# Substitutions in a minibinder against a HIT domain-containing protein

The target is a HIT domain-containing protein from Planctomycetota.

Target sequence: MAEADCPLCQAIAAGYAADTLVWEFPHSLAILGPWQYYHGYCVLISKTHARELNRLPAKVRRDYLEEMSVLADAVESAFAPRKLNIESLGNVVPHLHWHLFPRYETDADHLKAVWLALDAAERDPARKTALQTGLTPREVTIARLQAALRERIGS

Starting minibinder: MRSFSAEEERAIRALLREIQEFLEENADDPSLDPGRVRTDFLILILGIGVDRAAAAFRRWRRRYLAR

Predicted structure:
Amino acid sequence: MAEADCPLCQAIAAGYAADTLVWEFPHSLAILGPWQYYHGYCVLISKTHARELNRLPAKVRRDYLEEMSVLADAVESAFAPRKLNIESLGNVVPHLHWHLFPRYETDADHLKAVWLALDAAERDPARKTALQTGLTPREVTIARLQAALRERIGS
Amino acid sequence: MRSFSAEEERAIRALLREIQEFLEENADDPSLDPGRVRTDFLILILGIGVDRAAAAFRRWRRRYLAR
């Protein structure tokens, strides 16, 4: 897929609104994901148009991986999940991005990949809405993530 | 908080129906993970808006159907 036709490249260029943007790192953009039942679910989008980590220039790759680790630390500090599922997939849009799904014991399915629940919700509109909405307003979740990031990165 | 106009909300609902119909039409394809498909297009809607996300979905769908 050419960069001009890549929808994630277009999203980086347009920018995300305040109810979605978490943080802009030098090599990536952190946004709050659409499934906030998983409280604090973030997506980290590479600013570099690449399909694979191994195709990034070595310095960019190291910095991108560090940025993912810093975001993971912020999620852990802010929300104390039992586990963080960090997934690099890209089968639909093959531009590098990470899904960071926090997992909590209050989710009966926390031992399974989130995609099982999300796939099942395609046949259950009430469950789909519940998975999207979560219990916390997006702006509150973003503010907590931003505070945790400021502490780790400094002013 | 982000707000959508009534027009944008209608367009978003229409795109989500289009995606839903596609996923239902291909529900017996074990290589298709419907939650992952929806997730990626929700991420796009949040960033580039509904018109560009719809174009991206239709381009992706054409490639999927051609395989």

All structures and outcomes here are predicted, and none rests on a binding measurement.

## R2M, P34M and I43L

The first candidate combines R2M in the binder's N-terminal loop with P34M and I43L in helix 2, for a large predicted loss. M2 leaves target D19 for R138, although binder S3 picks up a backbone hydrogen bond to D19. M34 no longer touches target D119, and L43 lacks the backbone hydrogen bond to target Y16. The substitutions cannot be judged separately, and the starting design remains the current lead.

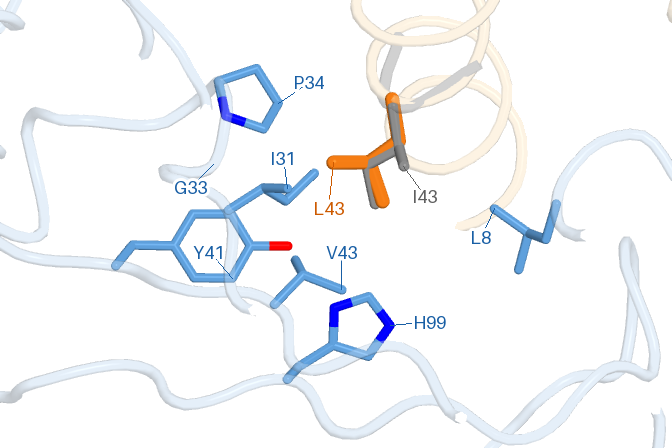
I43L near target P34 and V43, with the old side chain gray, the new one orange and target residues blue. Each close-up shows one of several predicted models, with close polar atoms joined by dashes; a bond that most other predictions lack is treated as absent in the text.

## A56S

A56S, in helix 3, leaves predicted binding about the same. Both alanine and serine rest against target P7, so this small contact appears to tolerate a hydroxyl without profiting from it. Alanine stays.

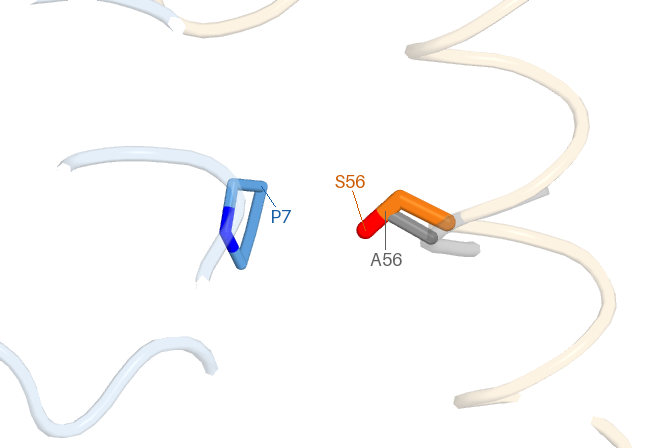
A56S beside target P7.

## T39E, D40E and I48L

With T39E, D40E and I48L in helix 2, the candidate is less likely to bind, by the model. E39 trades a hydrogen bond to target W35 for one to Y41, E40 adds bonds to target H97 and H99, and L48 keeps isoleucine's packing partners. Losing the W35 bond or burying larger carboxylates may outweigh the additions, but neither is tested alone. None is kept.

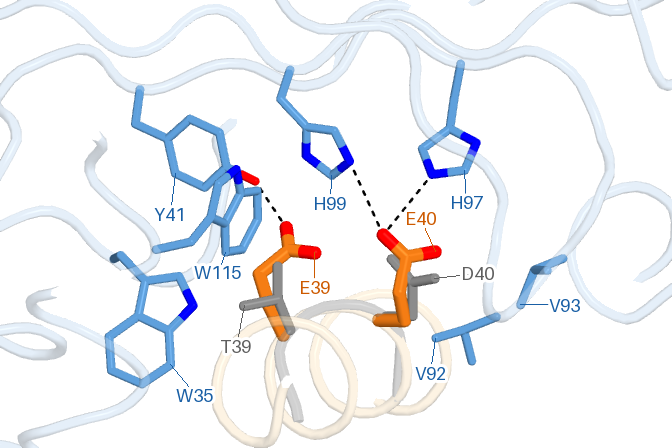
T39E and D40E among target W35, Y41, H97 and H99.

## Q20N

Shortening the helix 1 amide with Q20N gives a predicted loss. Glutamine hydrogen-bonds to target K128 and the backbone of E122, whereas asparagine only grazes them, probably for lack of reach. Binder I48 also loses contact with target P7. Q20 is retained.

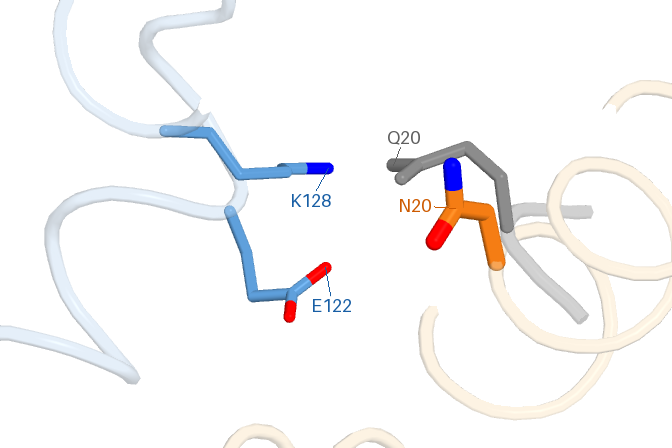
Q20N near target E122 and K128.

## D40G, L42Q and R63L

This candidate joins D40G and L42Q in helix 2 with R63L in helix 3, and the predicted loss is large. G40 gives up contact with target V92, and glycine may also loosen the helix. Q42 hydrogen-bonds to target Q132 but abandons leucine's hydrophobic packing on W35. Position 63 has little contact either way, making the helix 2 changes the likelier causes. All three are dropped.

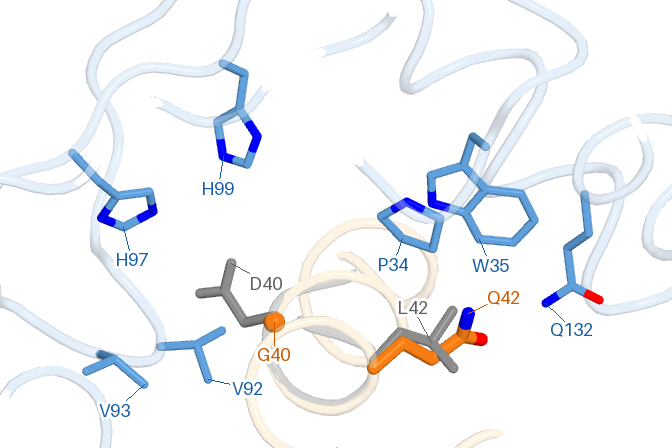
L42Q and D40G with target P34, W35, V92 and Q132.

## L46E

L46E, in helix 2, produces a predicted gain. Leucine packs against target Y16 and T20; glutamate keeps the Y16 contact and hydrogen-bonds to T20. The site seems to suit a side chain with a nonpolar stem and a polar tip, even with the like charge of target D19 nearby. This candidate becomes the current lead.

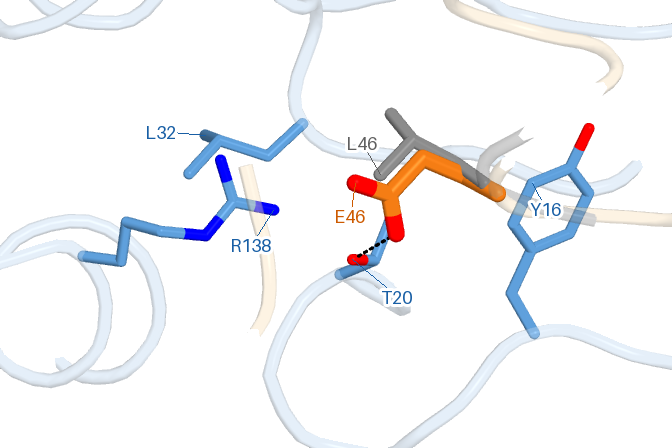
L46E beside target Y16, T20 and R138.

## R2F

A large predicted loss follows R2F in the N-terminal loop. In the current lead, arginine lies against target A17, while phenylalanine finds no stable partner. An aromatic ring may suit this spot near the acidic target D19 poorly, though the lost contact hardly explains so large an effect. R2 stays.

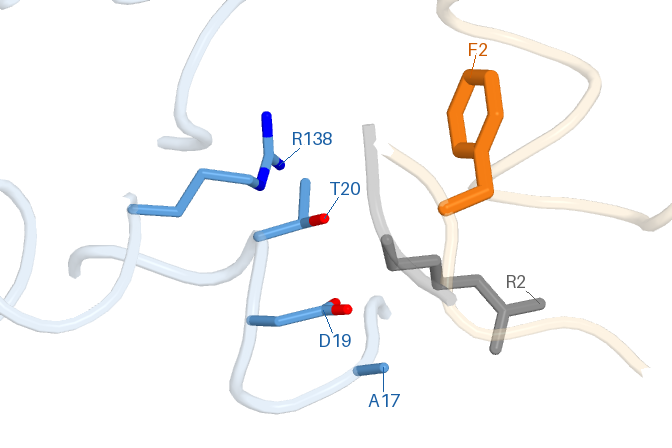
R2F near target A17 and D19.

## L42I

The helix 2 substitution L42I makes no appreciable predicted difference. Isoleucine covers target P34 and W35 as leucine does, suggesting that either hydrophobic shape serves. Binder D40 loses its contacts with target V93, and binder I43 its contact with target P34, without evident cost. The current lead keeps leucine.

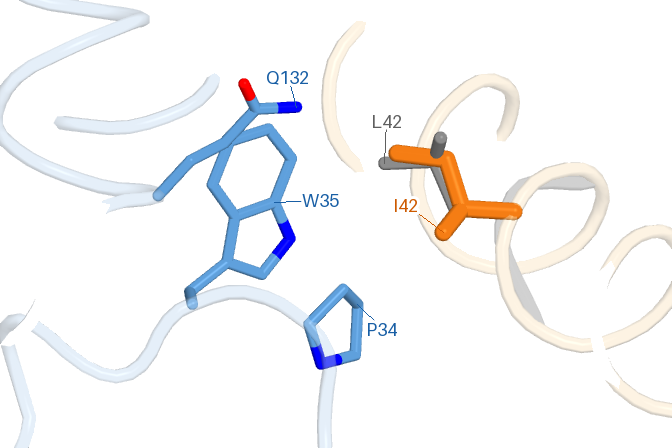
L42I against target P34 and W35.

## R36K, T39S and L44V

Together, R36K, T39S and L44V in helix 2 make binding less likely, by the model. K36 and S39 preserve their predecessors' contacts, but the shorter V44 touches target P7 without reaching L8. Binder E46 also loses its hydrogen bond to target T20, while binder R59 gains one to the backbone of target D5. Thinner hydrophobic packing may contribute, though no substitution is isolated. The set is discarded.

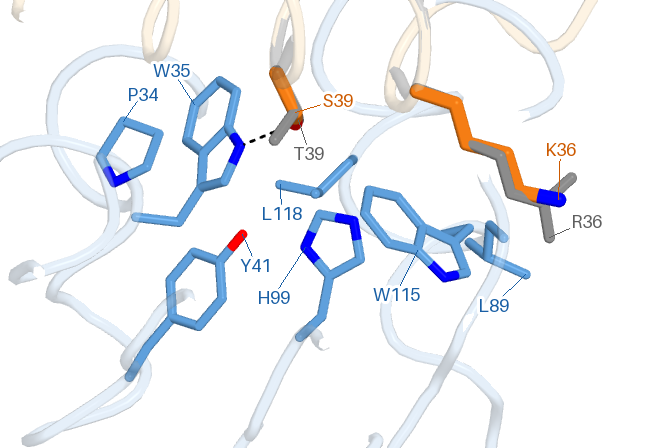
T39S and R36K near target W35, L89 and W115.

## R36E

Reversing a helix 2 charge with R36E brings a predicted gain. Arginine packs on target L89 and W115. Glutamate keeps L89, adds N91 and V92, and hydrogen-bonds to the N91 side chain and the backbone of G90 and N91. This target loop plausibly offers donors that suit a carboxylate. Elsewhere, binder V37 meets target V92 and binder E46 forms a salt bridge with target R138. R36E joins L46E in the current lead.

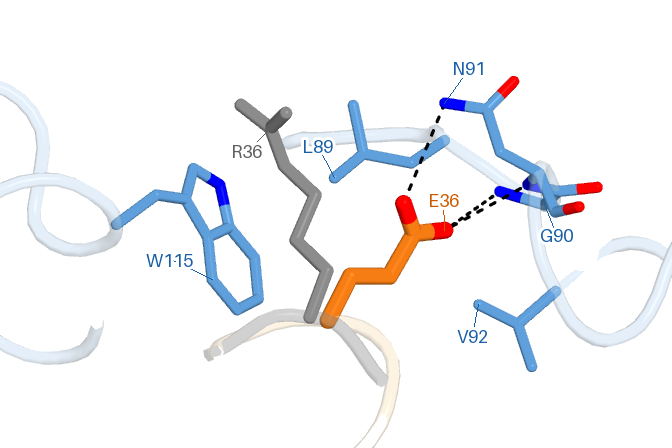
R36E at the target loop spanning L89 to V92.

## L23N, D33S and I48M

The next candidate carries L23N in helix 1, D33S in the following loop and I48M in helix 2, and it is more likely to bind, by the model. N23 hydrogen-bonds to target E122, which leucine scarcely reaches. S33 replaces a likely repulsion from target D119 with a hydrogen bond. M48 keeps the packing on target P7, Q10 and A11, while binder V37 and F41 drift from target V92. Better pairing with the acidic residues may explain the gain, but credit cannot be divided. All three enter the current lead.

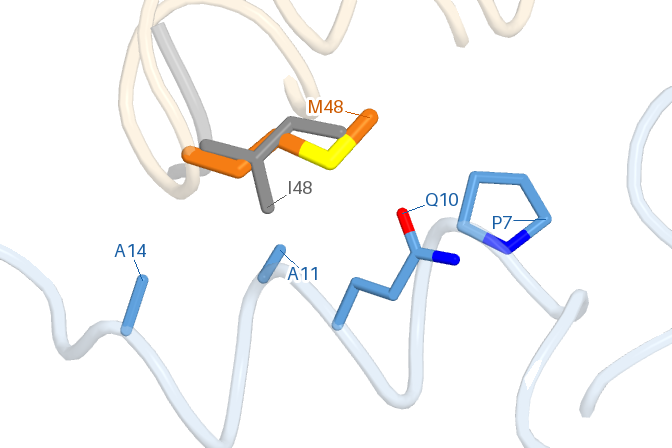
I48M against target P7, Q10 and A11.

## Q20E

Predicted binding is essentially unchanged by Q20E in helix 1. Glutamate loses the hydrogen bonds to target E122 and K128, so they appear dispensable in the current lead. The earlier loss with asparagine may reflect its shorter length, or the absence of binder N23 in that design. Glutamine stays.

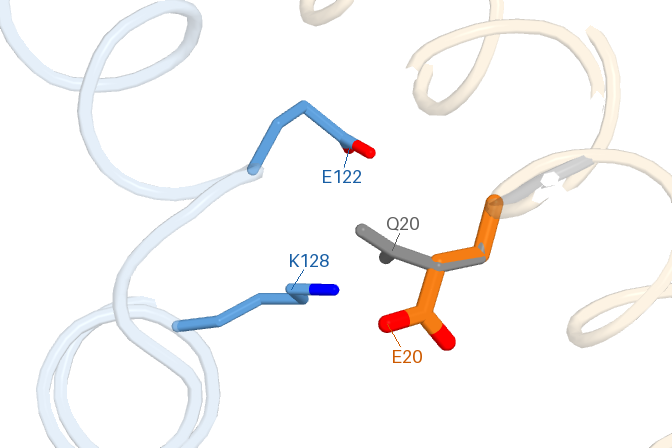
Q20E near target E122 and K128.

## N23H

N23H, also in helix 1, yields neither a clear predicted gain nor a loss. Histidine packs against target E122 and hydrogen-bonds to it as asparagine does, suggesting that either donor suffices. Binder V37 regains contact with target V92. N23 is retained.

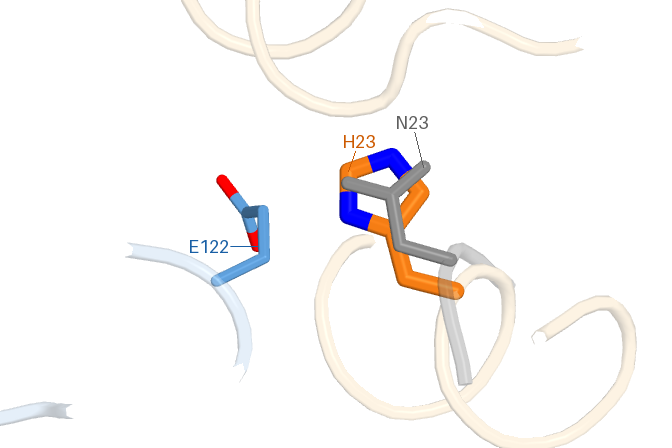
N23H beside target E122.

## V37L

The model finds the helix 2 candidate V37L about as likely to bind as the current lead. Leucine reaches target V92, which valine only brushes, but this extra hydrophobic contact seems to add little. The substitution is not adopted.

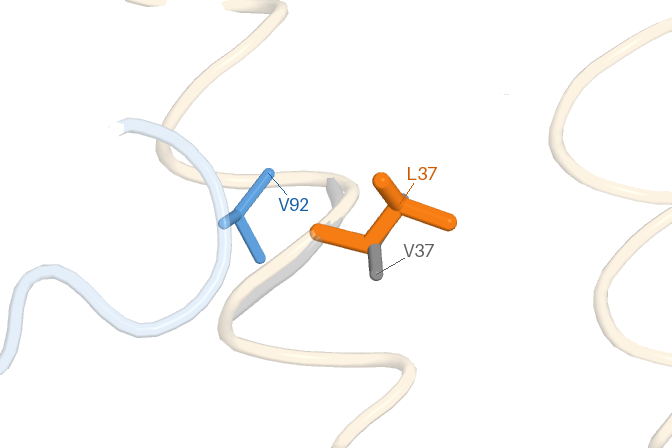
V37L beside target V92.

## G47D

G47D, in helix 2, results in a large predicted loss. Glycine sits lightly against target A11, A14, G15 and Y16. Aspartate brings a charge near the hydrophobic target L8, I31 and I45 without forming a firm contact. Binder I43 and E46 lose their hold on target Y16, and binder D40 its hydrogen bond to target H97, suggesting that the side chain displaces the helix. Glycine stays.

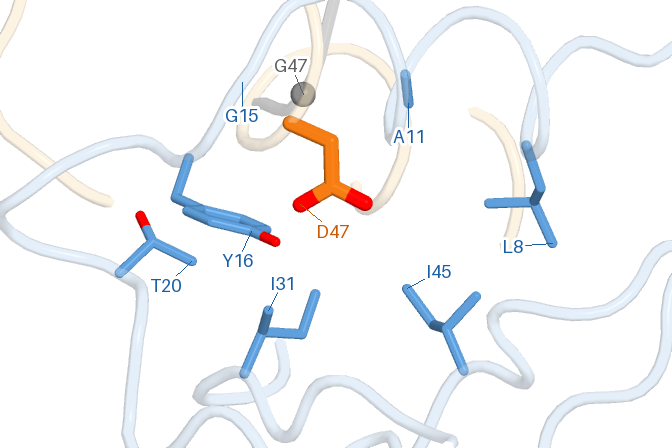
G47D among target L8, A11, Y16, I31 and I45.

## P34K, R38T and G47Y

Combining P34K, R38T and G47Y in helix 2 makes binding far less likely, by the model. K34 exchanges packing on target D119 for a backbone hydrogen bond, and T38 replaces the salt bridge to target E122 with a hydrogen bond. Y47 packs on target L8, A11, I12 and L29, yet binder I43 again loses its backbone bond to target Y16, and binder Q20 loses its hydrogen bonds. Crowding at position 47 would fit both this result and G47D, though the other substitutions may contribute. None is carried forward.

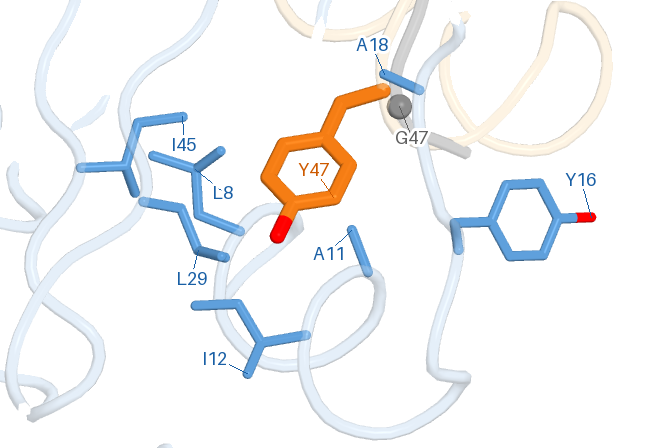
G47Y among target L8, A11, I12 and L29.

## E46R

E46R reverses a charge in helix 2 with little predicted effect. Arginine keeps the packing on target Y16 and T20 and the hydrogen bond to T20. Its salt bridge is with target D19 instead of R138, which now presents a like charge. With both charges nearby, a long polar side chain seems to matter more than its sign. E46 remains.

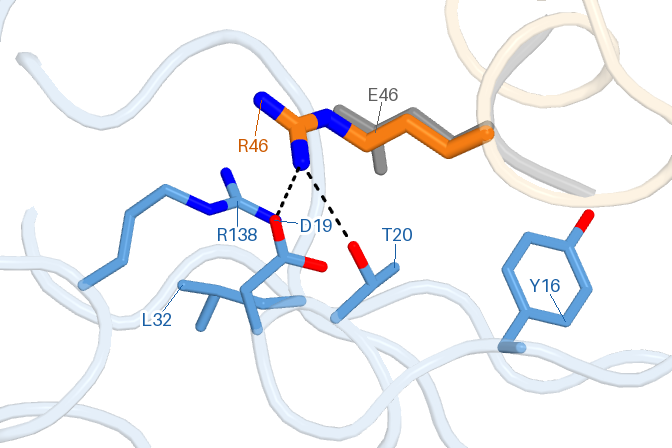
E46R among target Y16, D19, T20 and R138.

## Final design

The best design carries L23N, D33S, E36 in place of R36, L46E and I48M. It shows a large predicted gain over the start, and its interface is modelled with confidence.

Final sequence: MRSFSAEEERAIRALLREIQEFNEENADDPSLSPGEVRTDFLILIEGMGVDRAAAAFRRWRRRYLAR

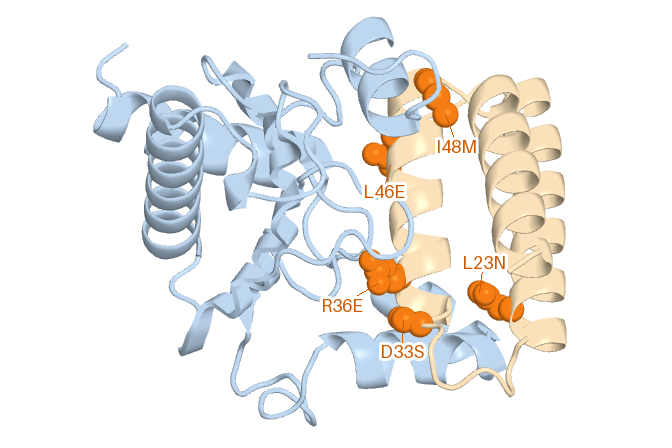
The final complex, with the target pale blue, the binder pale orange and side chains that differ from the start as orange spheres.

## What the predictions favor

Binder helix 2 carries most of the interface. The clearest predicted gains come from glutamate at position 36, bonding to the target's G90 and N91, and a long polar residue at 46, bonding to target T20. Glycine is favored at 47, probably because it lets binder I43 keep its backbone bond to target Y16. Arginine is favored over phenylalanine at position 2.

The best design also places hydrophobic side chains at 42 against target P34 and W35, at 43 against V43, at 44 against P7 and L8, and at 48 against P7 and A11. Binder T39 and D40 supply hydrogen bonds to target W35 and to V93 and H97, respectively. Target D119 and E122 are met by neutral donors at binder positions 33 and 23 and by binder R38. Much of this evidence comes from combined substitutions and is less certain.

The predictions argue against charge or bulk at 47, asparagine at 20, and combinations that trim the side chains of helix 2. They give little reward for a larger residue at 37 or a hydroxyl at 56, and added contacts alone do not ensure a predicted gain.